Reading the interface between a minibinder and an SsgA family protein

The target is an SsgA family regulator of sporulation and cell division from Actinomycetota. Its binding site combines strands, loops and a helical stretch near the end of the chain, and offers both acidic and hydrophobic side chains. The binder is a helical protein of 70 residues.

Target sequence: MSSSTTVSAELGLRLVVPGRPAVPLLAGLDYASDDPYAIRMTFYVGNDDPVEWIFARELLTVGIVRPVGDGDVRVGPGTDRILHISLSSPFGTALFEVPLAPLADFLHQTYRLVSAGHESEFVDIDVELENLLWPS

Starting binder: MRKLSARRLYIILLTDREKADEILEKLYEIMEKLYETGELEEYYEDPERREEIDDLFAMVETWAERKERQ

Here is the predicted structure of the unmutated complex.
Amino acid sequence: MSSSTTVSAELGLRLVVPGRPAVPLLAGLDYASDDPYAIRMTFYVGNDDPVEWIFARELLTVGIVRPVGDGDVRVGPGTDRILHISLSSPFGTALFEVPLAPLADFLHQTYRLVSAGHESEFVDIDVELENLLWPS
Amino acid sequence: MRKLSARRLYIILLTDREKADEILEKLYEIMEKLYETGELEEYYEDPERREEIDDLFAMVETWAERKERQ
């Protein structure tokens, strides 16, 4: 089995709604060693199509320690072992409360698969450019 | 996916400075070759390609200008 090339997890998180109780959601987390810089997070919102966001792994890791941002994405520590993830779009900003322990455990597993600072060893830039410039 | 592929590259450019310089240099060489062969305008005529890589090529031009000042 090639499960050593990927890491997956699911976690429960909450969407913060002003003036209302936070809404519990399920999210999927996926990492693959052939895309070593990125984390895919899939939000399952009721009966609607899942919403997918791609994060820099480093953004999430630094965000555990201190507030950081990258355009439409902001990550930072909250209270009581919670991480805040804020996603912005033209339609507004969504704030998520993410449990720190399972997220940190997931990130730790990704770093066992591809160490920090060694991501470039898992990417062939010539192939990436070819796929981008001349897609099939 | 095309959209996903461009995002992969952008994340590398934001995260790994040394790899970013390598990527931009390779893109510059490809763009220069396309220009010399007269193929660059034909490449940009494909709206799908233009939409996905236009910002990346702009970054290459900025990078190239800085290299020329050295």

All structures and binding outcomes here are computed estimates; none has been measured. Each variant makes one or more swaps in the binder and is compared with the working design, the best one up to that point.

Does a variant with alanine in place of Leu4, phenylalanine in place of Ile23, and glutamate in place of both Tyr43 and Leu56 recognize the target better? Prediction: no, recognition is far worse, and the starting binder stays. In that binder, Ile23 in helix 2 rests against target Ile125, and Tyr43 in helix 3 leans on target Leu133 and hydrogen-bonds to its backbone. Leu4 and Leu56 only graze the target. The variant cannot be placed reliably, so its contacts are unknown and no single swap can be blamed.

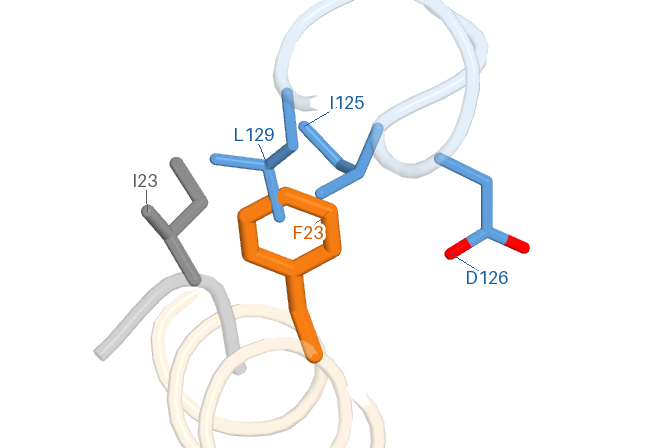
Phenylalanine in place of Ile23, laid onto the earlier design's pose near target Ile125, Asp126 and Leu129, with the old side chain gray, the new one orange and target residues blue. Throughout, dashed lines are the polar contacts of just the one model drawn; some don't hold up in repeat predictions, and the text doesn't count them.

Tyrosine in place of Lys19, in helix 2: keep or toss? Prediction: either, as binding is about the same, so the lysine stays. Both side chains lie against target Ser120 and Ile125. The ring can apparently stand in for lysine's carbon chain, which suggests that the positive charge matters little here.

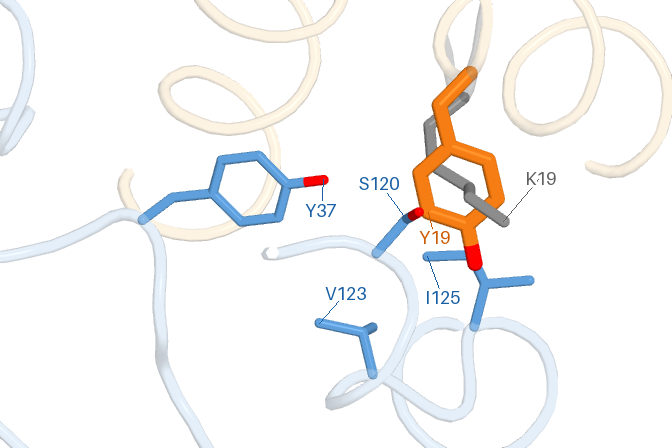
Tyrosine in place of Lys19, with target Tyr37, Ser120, Val123 and Ile125.

Would a variant with leucine in place of Ile11, in helix 1, outcompete the working design? Prediction: yes, plausibly it would, and it becomes the working design. Isoleucine touches target Tyr37, Ile54 and Ala56; leucine trades Ile54 for Ala38. Elsewhere, binder Ser5 gains a hydrogen bond to target Glu128 and binder Arg7 a salt bridge to target Asp35, while binder Arg8 loses a hydrogen bond to the target's backbone. Leucine branches farther from the main chain, which may let the helix settle better on this hydrophobic patch.

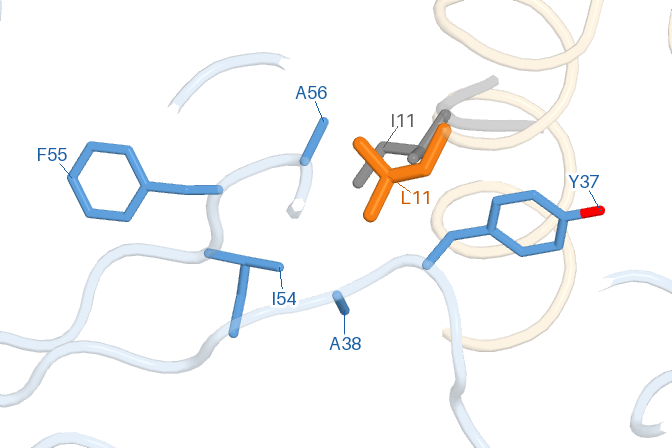
Leucine in place of Ile11, with target Tyr37, Ala38, Ile54 and Ala56.

Is serine in place of Leu14, in helix 1, favourable or unfavourable for binding? Prediction: strongly unfavourable, so leucine stays. Leucine lies against target Asp70, which the short serine hardly reaches, and binder Ser5 loses its hold on target Glu128. Position 14 seems to need a side chain long enough to span the gap.

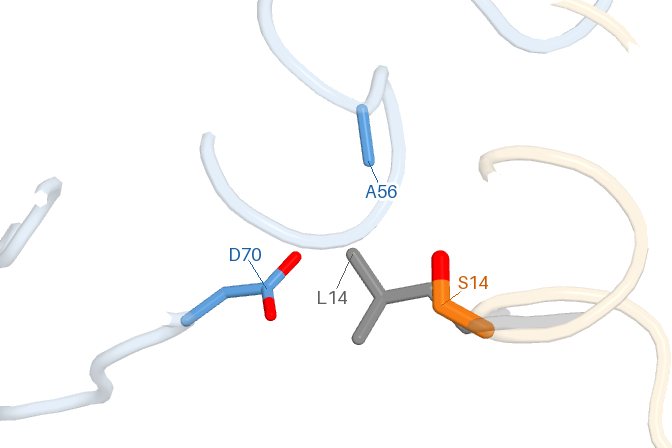
Serine in place of Leu14, with target Ala56 and Asp70.

Does recognition improve with lysine in place of Leu14, valine in place of Leu24, phenylalanine in place of Leu34 and arginine in place of Tyr43? Prediction: yes, it improves, and all four swaps are carried forward. Lys14 keeps the contact with target Asp70 and adds a salt bridge. In helix 2, Phe34 reaches target Trp134 where leucine had no lasting contact, while position 24 stays clear of the target. Arg43 hydrogen-bonds to the backbone of target Leu133, a residue the tyrosine was only leaning on. The charge pair and the aromatic contact both make chemical sense, but the credit belongs to the group.

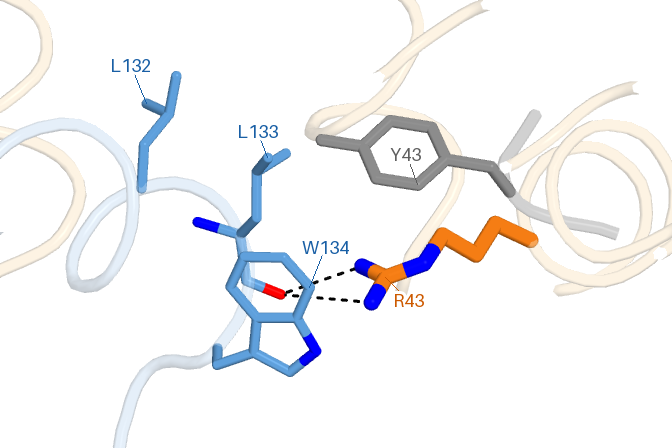
Arginine in place of Tyr43, with target Leu132, Leu133 and Trp134.

Serine in place of Met1, tryptophan in place of Leu11, arginine in place of Lys19 and leucine in place of Ile30: keep or toss? Prediction: toss, as binding is far worse. Ser1 gives up methionine's contact with target Asn131, and Trp11 keeps target Tyr37 and Ala56 but loses Ala38. Arg19 makes the same contacts as lysine, and Leu30 in helix 2 adds target Leu129 to Leu133. Binder Asp16 also loses its hydrogen bond to target Tyr37. The bulky tryptophan may pry this region apart, though its effect is not isolated.

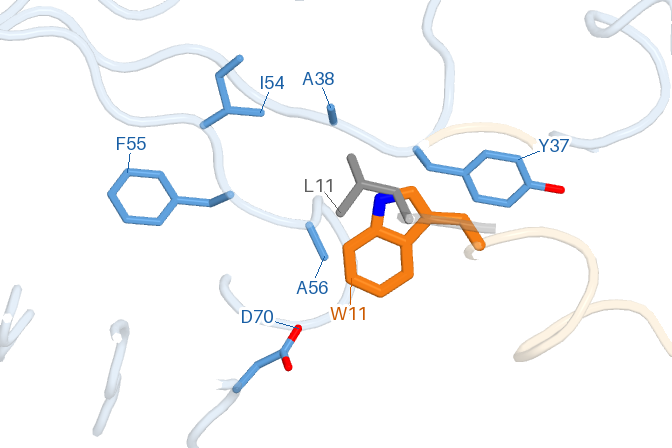
Tryptophan in place of Leu11, with target Tyr37, Ala38, Ile54 and Ala56.

Would a variant with valine in place of Arg7, glutamate in place of Ile23, threonine in place of Glu39 and tyrosine in place of Arg69 outcompete the working design? Prediction: no, plausibly it would lose by a wide margin, and it is dropped. No dependable complex emerges. Valine cannot reproduce the salt bridge from Arg7 in helix 1 to target Asp35, and Glu23 would bring a charge to the hydrophobic target Ile125. Either could hurt. Glu39 and Arg69, in helices 3 and 4, had little or no contact to lose.

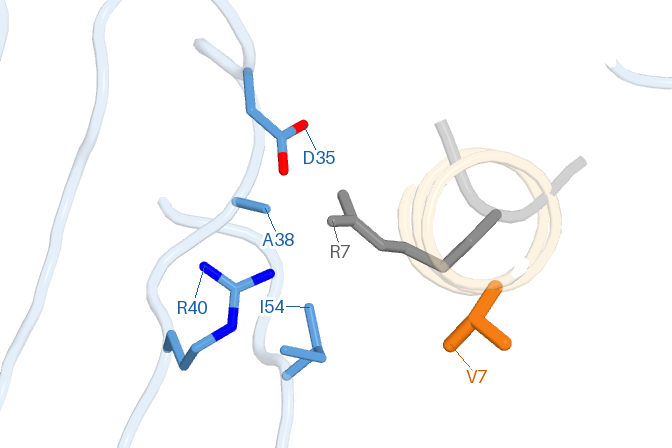
Valine in place of Arg7, with target Asp35, Ala38, Arg40 and Ile54.

Is alanine in place of Ser5, in helix 1, favourable or unfavourable? Prediction: favourable, and the swap joins the working design. Serine hydrogen-bonds to target Glu128 and Asn131. Alanine forfeits those bonds but nestles against both residues and target Leu132, which binder Leu9 now touches too. A hydroxyl must shed water to bond at an interface, so its net benefit can be small. A snug methyl group, on a residue that favours helices, may be worth more.

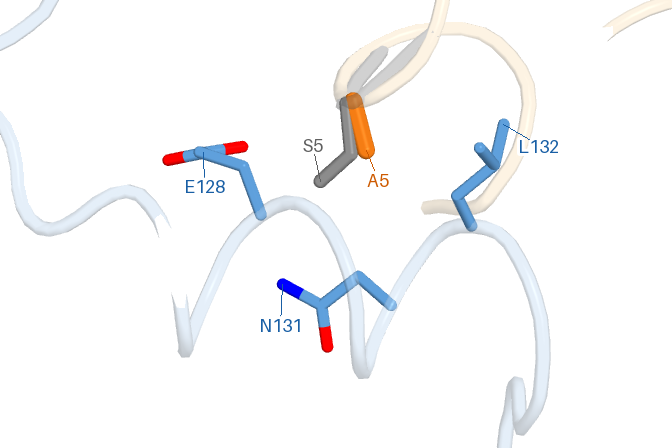
Alanine in place of Ser5, with target Glu128, Asn131 and Leu132.

Does the target recognize the binder better with phenylalanine in place of Arg2, methionine in place of Ala6, and lysine in place of both Ile12 and Arg43? Prediction: no, recognition is much worse, and none is kept. In helix 1 of the working design, Arg2 meets target Leu132 and Pro135, Ala6 brushes target Leu132, and Ile12 sits against target Tyr37. Arg43 bonds to the target's backbone at Leu133. A charge at position 12 could spoil a hydrophobic contact, but with four swaps and no trustworthy model of the complex, that is only a guess.

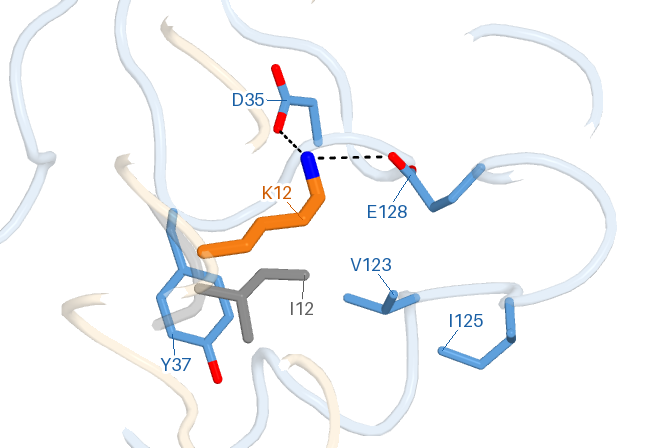
Lysine in place of Ile12, with target Asp35, Tyr37, Val123 and Ile125.

Tryptophan in place of Phe34, in helix 2: keep or toss? Prediction: toss, since binding falls sharply. Phenylalanine contacts target Trp134, whereas tryptophan lies against target Leu133 instead. The larger double ring probably cannot take up the same position, so more aromatic surface does not bring a better fit.

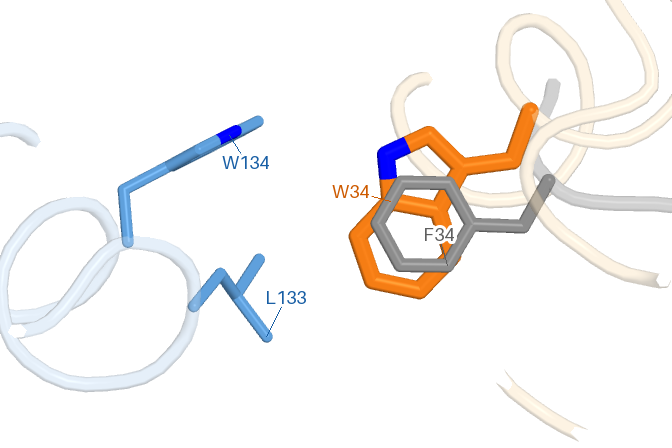
Tryptophan in place of Phe34, with target Leu133 and Trp134.

Would glutamate in place of Leu4, early in helix 1, let the variant outcompete the working design? Prediction: plausibly not; they look evenly matched, and leucine stays. Leucine has no lasting contact here. Glutamate brings a like charge toward target Asp35 at no evident cost, perhaps because it can remain in water.

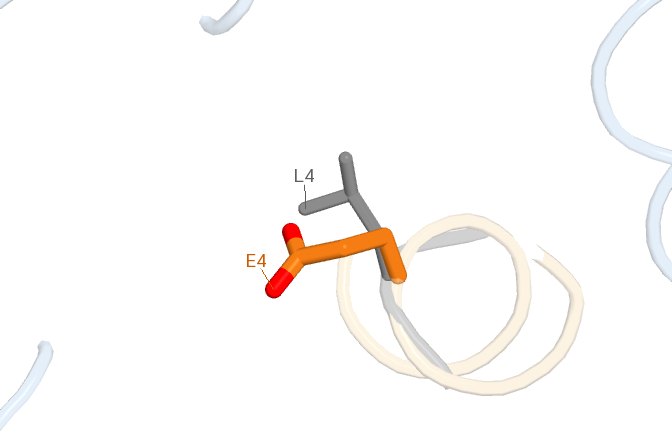
Glutamate in place of Leu4, with no target residue close enough to be drawn.

Is lysine in place of Arg7, in helix 1, favourable or unfavourable? Prediction: unfavourable, so arginine stays. Both touch target Ile54, but only arginine forms the salt bridge to target Asp35. The charge is unchanged, so arginine's longer reach and broad, hydrogen-bonding tip probably make the difference.

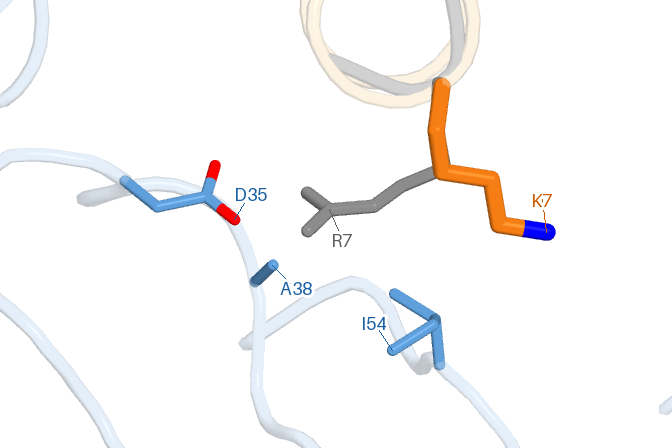
Lysine in place of Arg7, with target Asp35, Ala38 and Ile54.

Does recognition improve with leucine in place of each of Ile12, Lys19 and Met59, plus methionine in place of Lys26? Prediction: no, it worsens greatly, and the set is discarded. Leu12 still meets target Tyr37, but Leu19 loses target Ile125, and Leu59 in helix 4 only skims target Leu132, which methionine lay against. Met26 in helix 2 keeps target Ile125 and Leu129 but forfeits the salt bridge to target Asp126. Any of these losses may contribute.

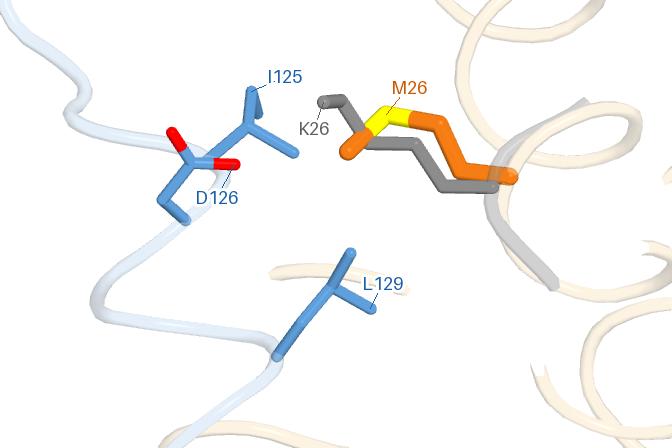
Methionine in place of Lys26, with target Ile125, Asp126 and Leu129.

Glutamate in place of Asp16, in the loop after helix 1: keep or toss? Prediction: toss; binding is far worse, with no convincing bound arrangement. Aspartate touches and hydrogen-bonds to target Tyr37 while sitting near the like charge of target Glu119. One extra carbon might misplace that bond, increase the repulsion or unsettle the turn between the helices.

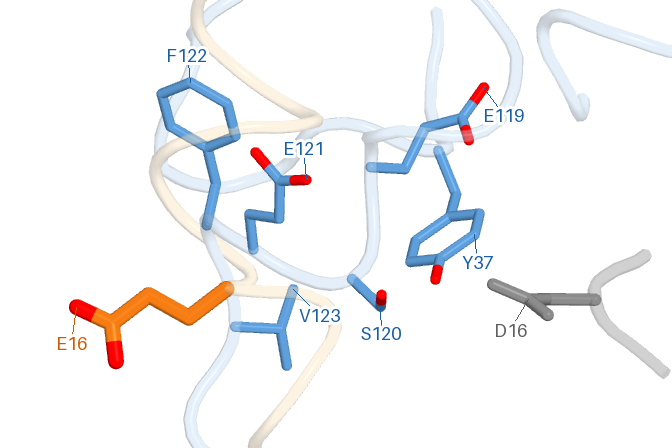
Glutamate in place of Asp16, laid onto the earlier design's pose near target Tyr37, Glu119 and Ser120.

Would a variant with isoleucine in place of Leu9, in helix 1, outcompete the working design? Prediction: plausibly not; the two are about level, and leucine stays. Leucine contacts target Glu128, Leu129 and Leu132, and isoleucine keeps all but Leu129. A hydrophobic side chain of the same size seems to be enough.

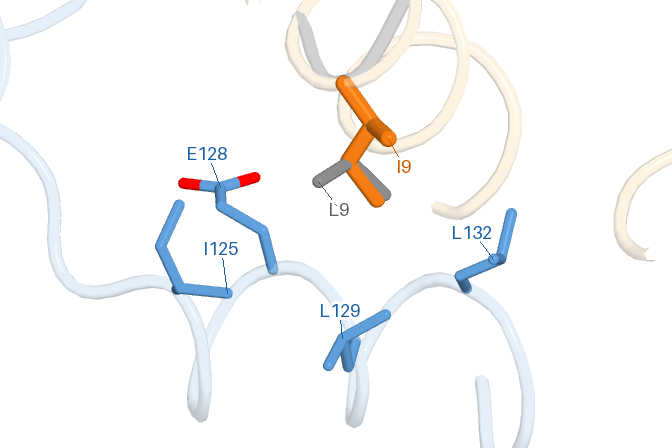
Isoleucine in place of Leu9, with target Glu128, Leu129 and Leu132.

Is histidine in place of Leu9 favourable or unfavourable? Prediction: strongly unfavourable, so leucine again stays. The variant finds no reliable seat on the target. A flat, polar ring probably suits the surface around target Leu129 and Leu132 much less than either leucine or isoleucine does.

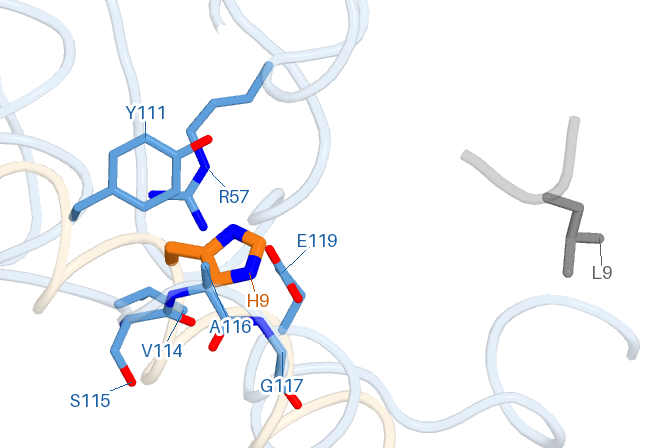
Histidine in place of Leu9, laid onto the earlier design's pose, with target Arg57, Tyr111, Val114 and Glu119.

Does lysine in place of Arg49, in the loop after helix 3, improve recognition? Prediction: no, recognition is essentially unaffected, and arginine stays. Arginine hydrogen-bonds to the backbone of target Leu133, while lysine makes no lasting contact. That bond appears dispensable, perhaps because binder Arg43 also bonds to the same target residue.

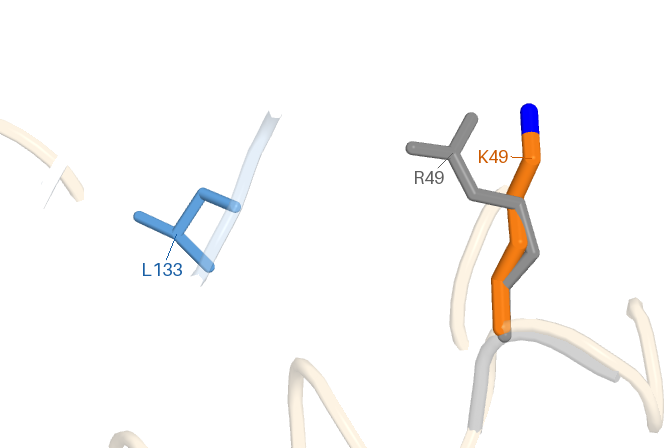
Lysine in place of Arg49, with target Leu133.

Asparagine in place of Leu27, in helix 2: keep or toss? Prediction: toss, as binding is much worse and the complex cannot be modelled with confidence. Leu27 only grazes target Leu129, so its contacts do not explain the size of the drop. It may support the binder's own fold, which a polar residue ill suited to helices could weaken.

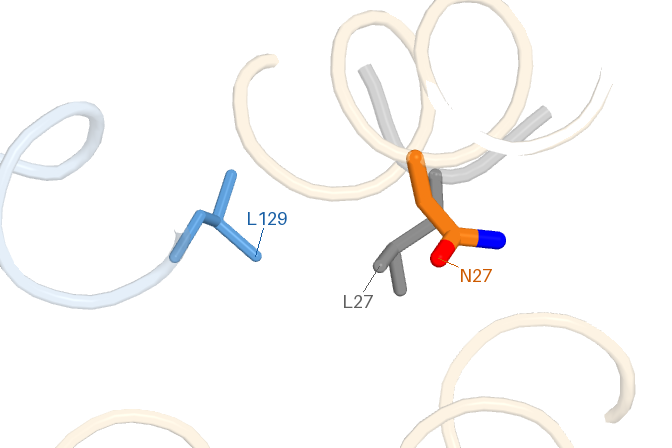
Asparagine in place of Leu27, with target Leu129.

Would a variant with tyrosine in place of Arg8, in helix 1, outcompete the working design? Prediction: no, plausibly it would lose heavily, and arginine stays. Arg8 forms salt bridges to both target Asp35 and Glu128, linking two parts of the site. Uncharged tyrosine can form neither, which may be why the variant yields no credible complex.

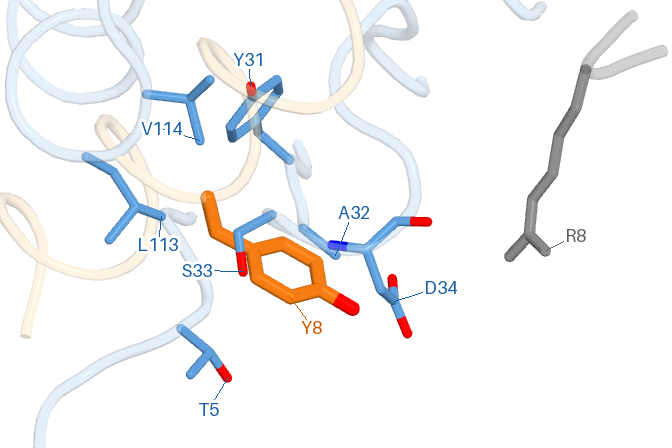
Tyrosine in place of Arg8, laid onto the earlier design's pose, with target Tyr31, Ser33 and Asp34.

The best design overall is the one reached with alanine in place of Ser5. It carries Ala5, Leu11, Lys14, Val24, Phe34 and Arg43 as its changes from the start. It is predicted to bind far better than the starting binder, and its modelled interface is a confident one.

Final binder: MRKLAARRLYLILKTDREKADEIVEKLYEIMEKFYETGELEERYEDPERREEIDDLFAMVETWAERKERQ

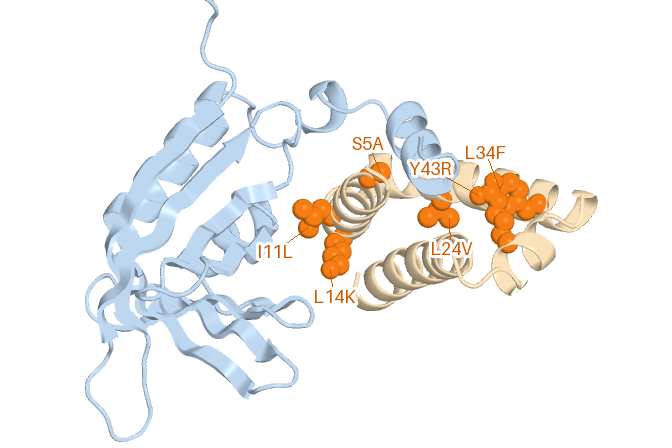
The whole final complex, with the target pale blue, the binder pale orange and the side chains that differ from the start as orange spheres.

What does this target want from a binder? The predictions favour positive side chains that reach its acidic residues: arginine at binder position 8 for target Asp35 and Glu128, and arginine over lysine at position 7 for target Asp35. Binder Lys14 and Lys26 pair with target Asp70 and Asp126, although neither salt bridge is tested alone.

They also favour hydrophobic side chains of well-matched size. In the binder, that means alanine at 5 and leucine or isoleucine at 9 against the target helix bearing Leu132, leucine at 11 against target Tyr37, Ala38 and Ala56, and phenylalanine at 34 against target Trp134. Binder Asp16, bonded to target Tyr37, and Leu27 are best retained. Binder Ile12, Ile23, Ile30 and Arg43 add further contacts, but change only in groups, so their individual worth is uncertain.

The predictions argue against histidine at binder position 9, serine at 14, glutamate at 16, asparagine at 27, tryptophan at 34 and tyrosine at 8. Positions 4, 19 and 49 each tolerate the single swap tried there. Across this site, a side chain's reach and shape appear to matter as much as its chemical class.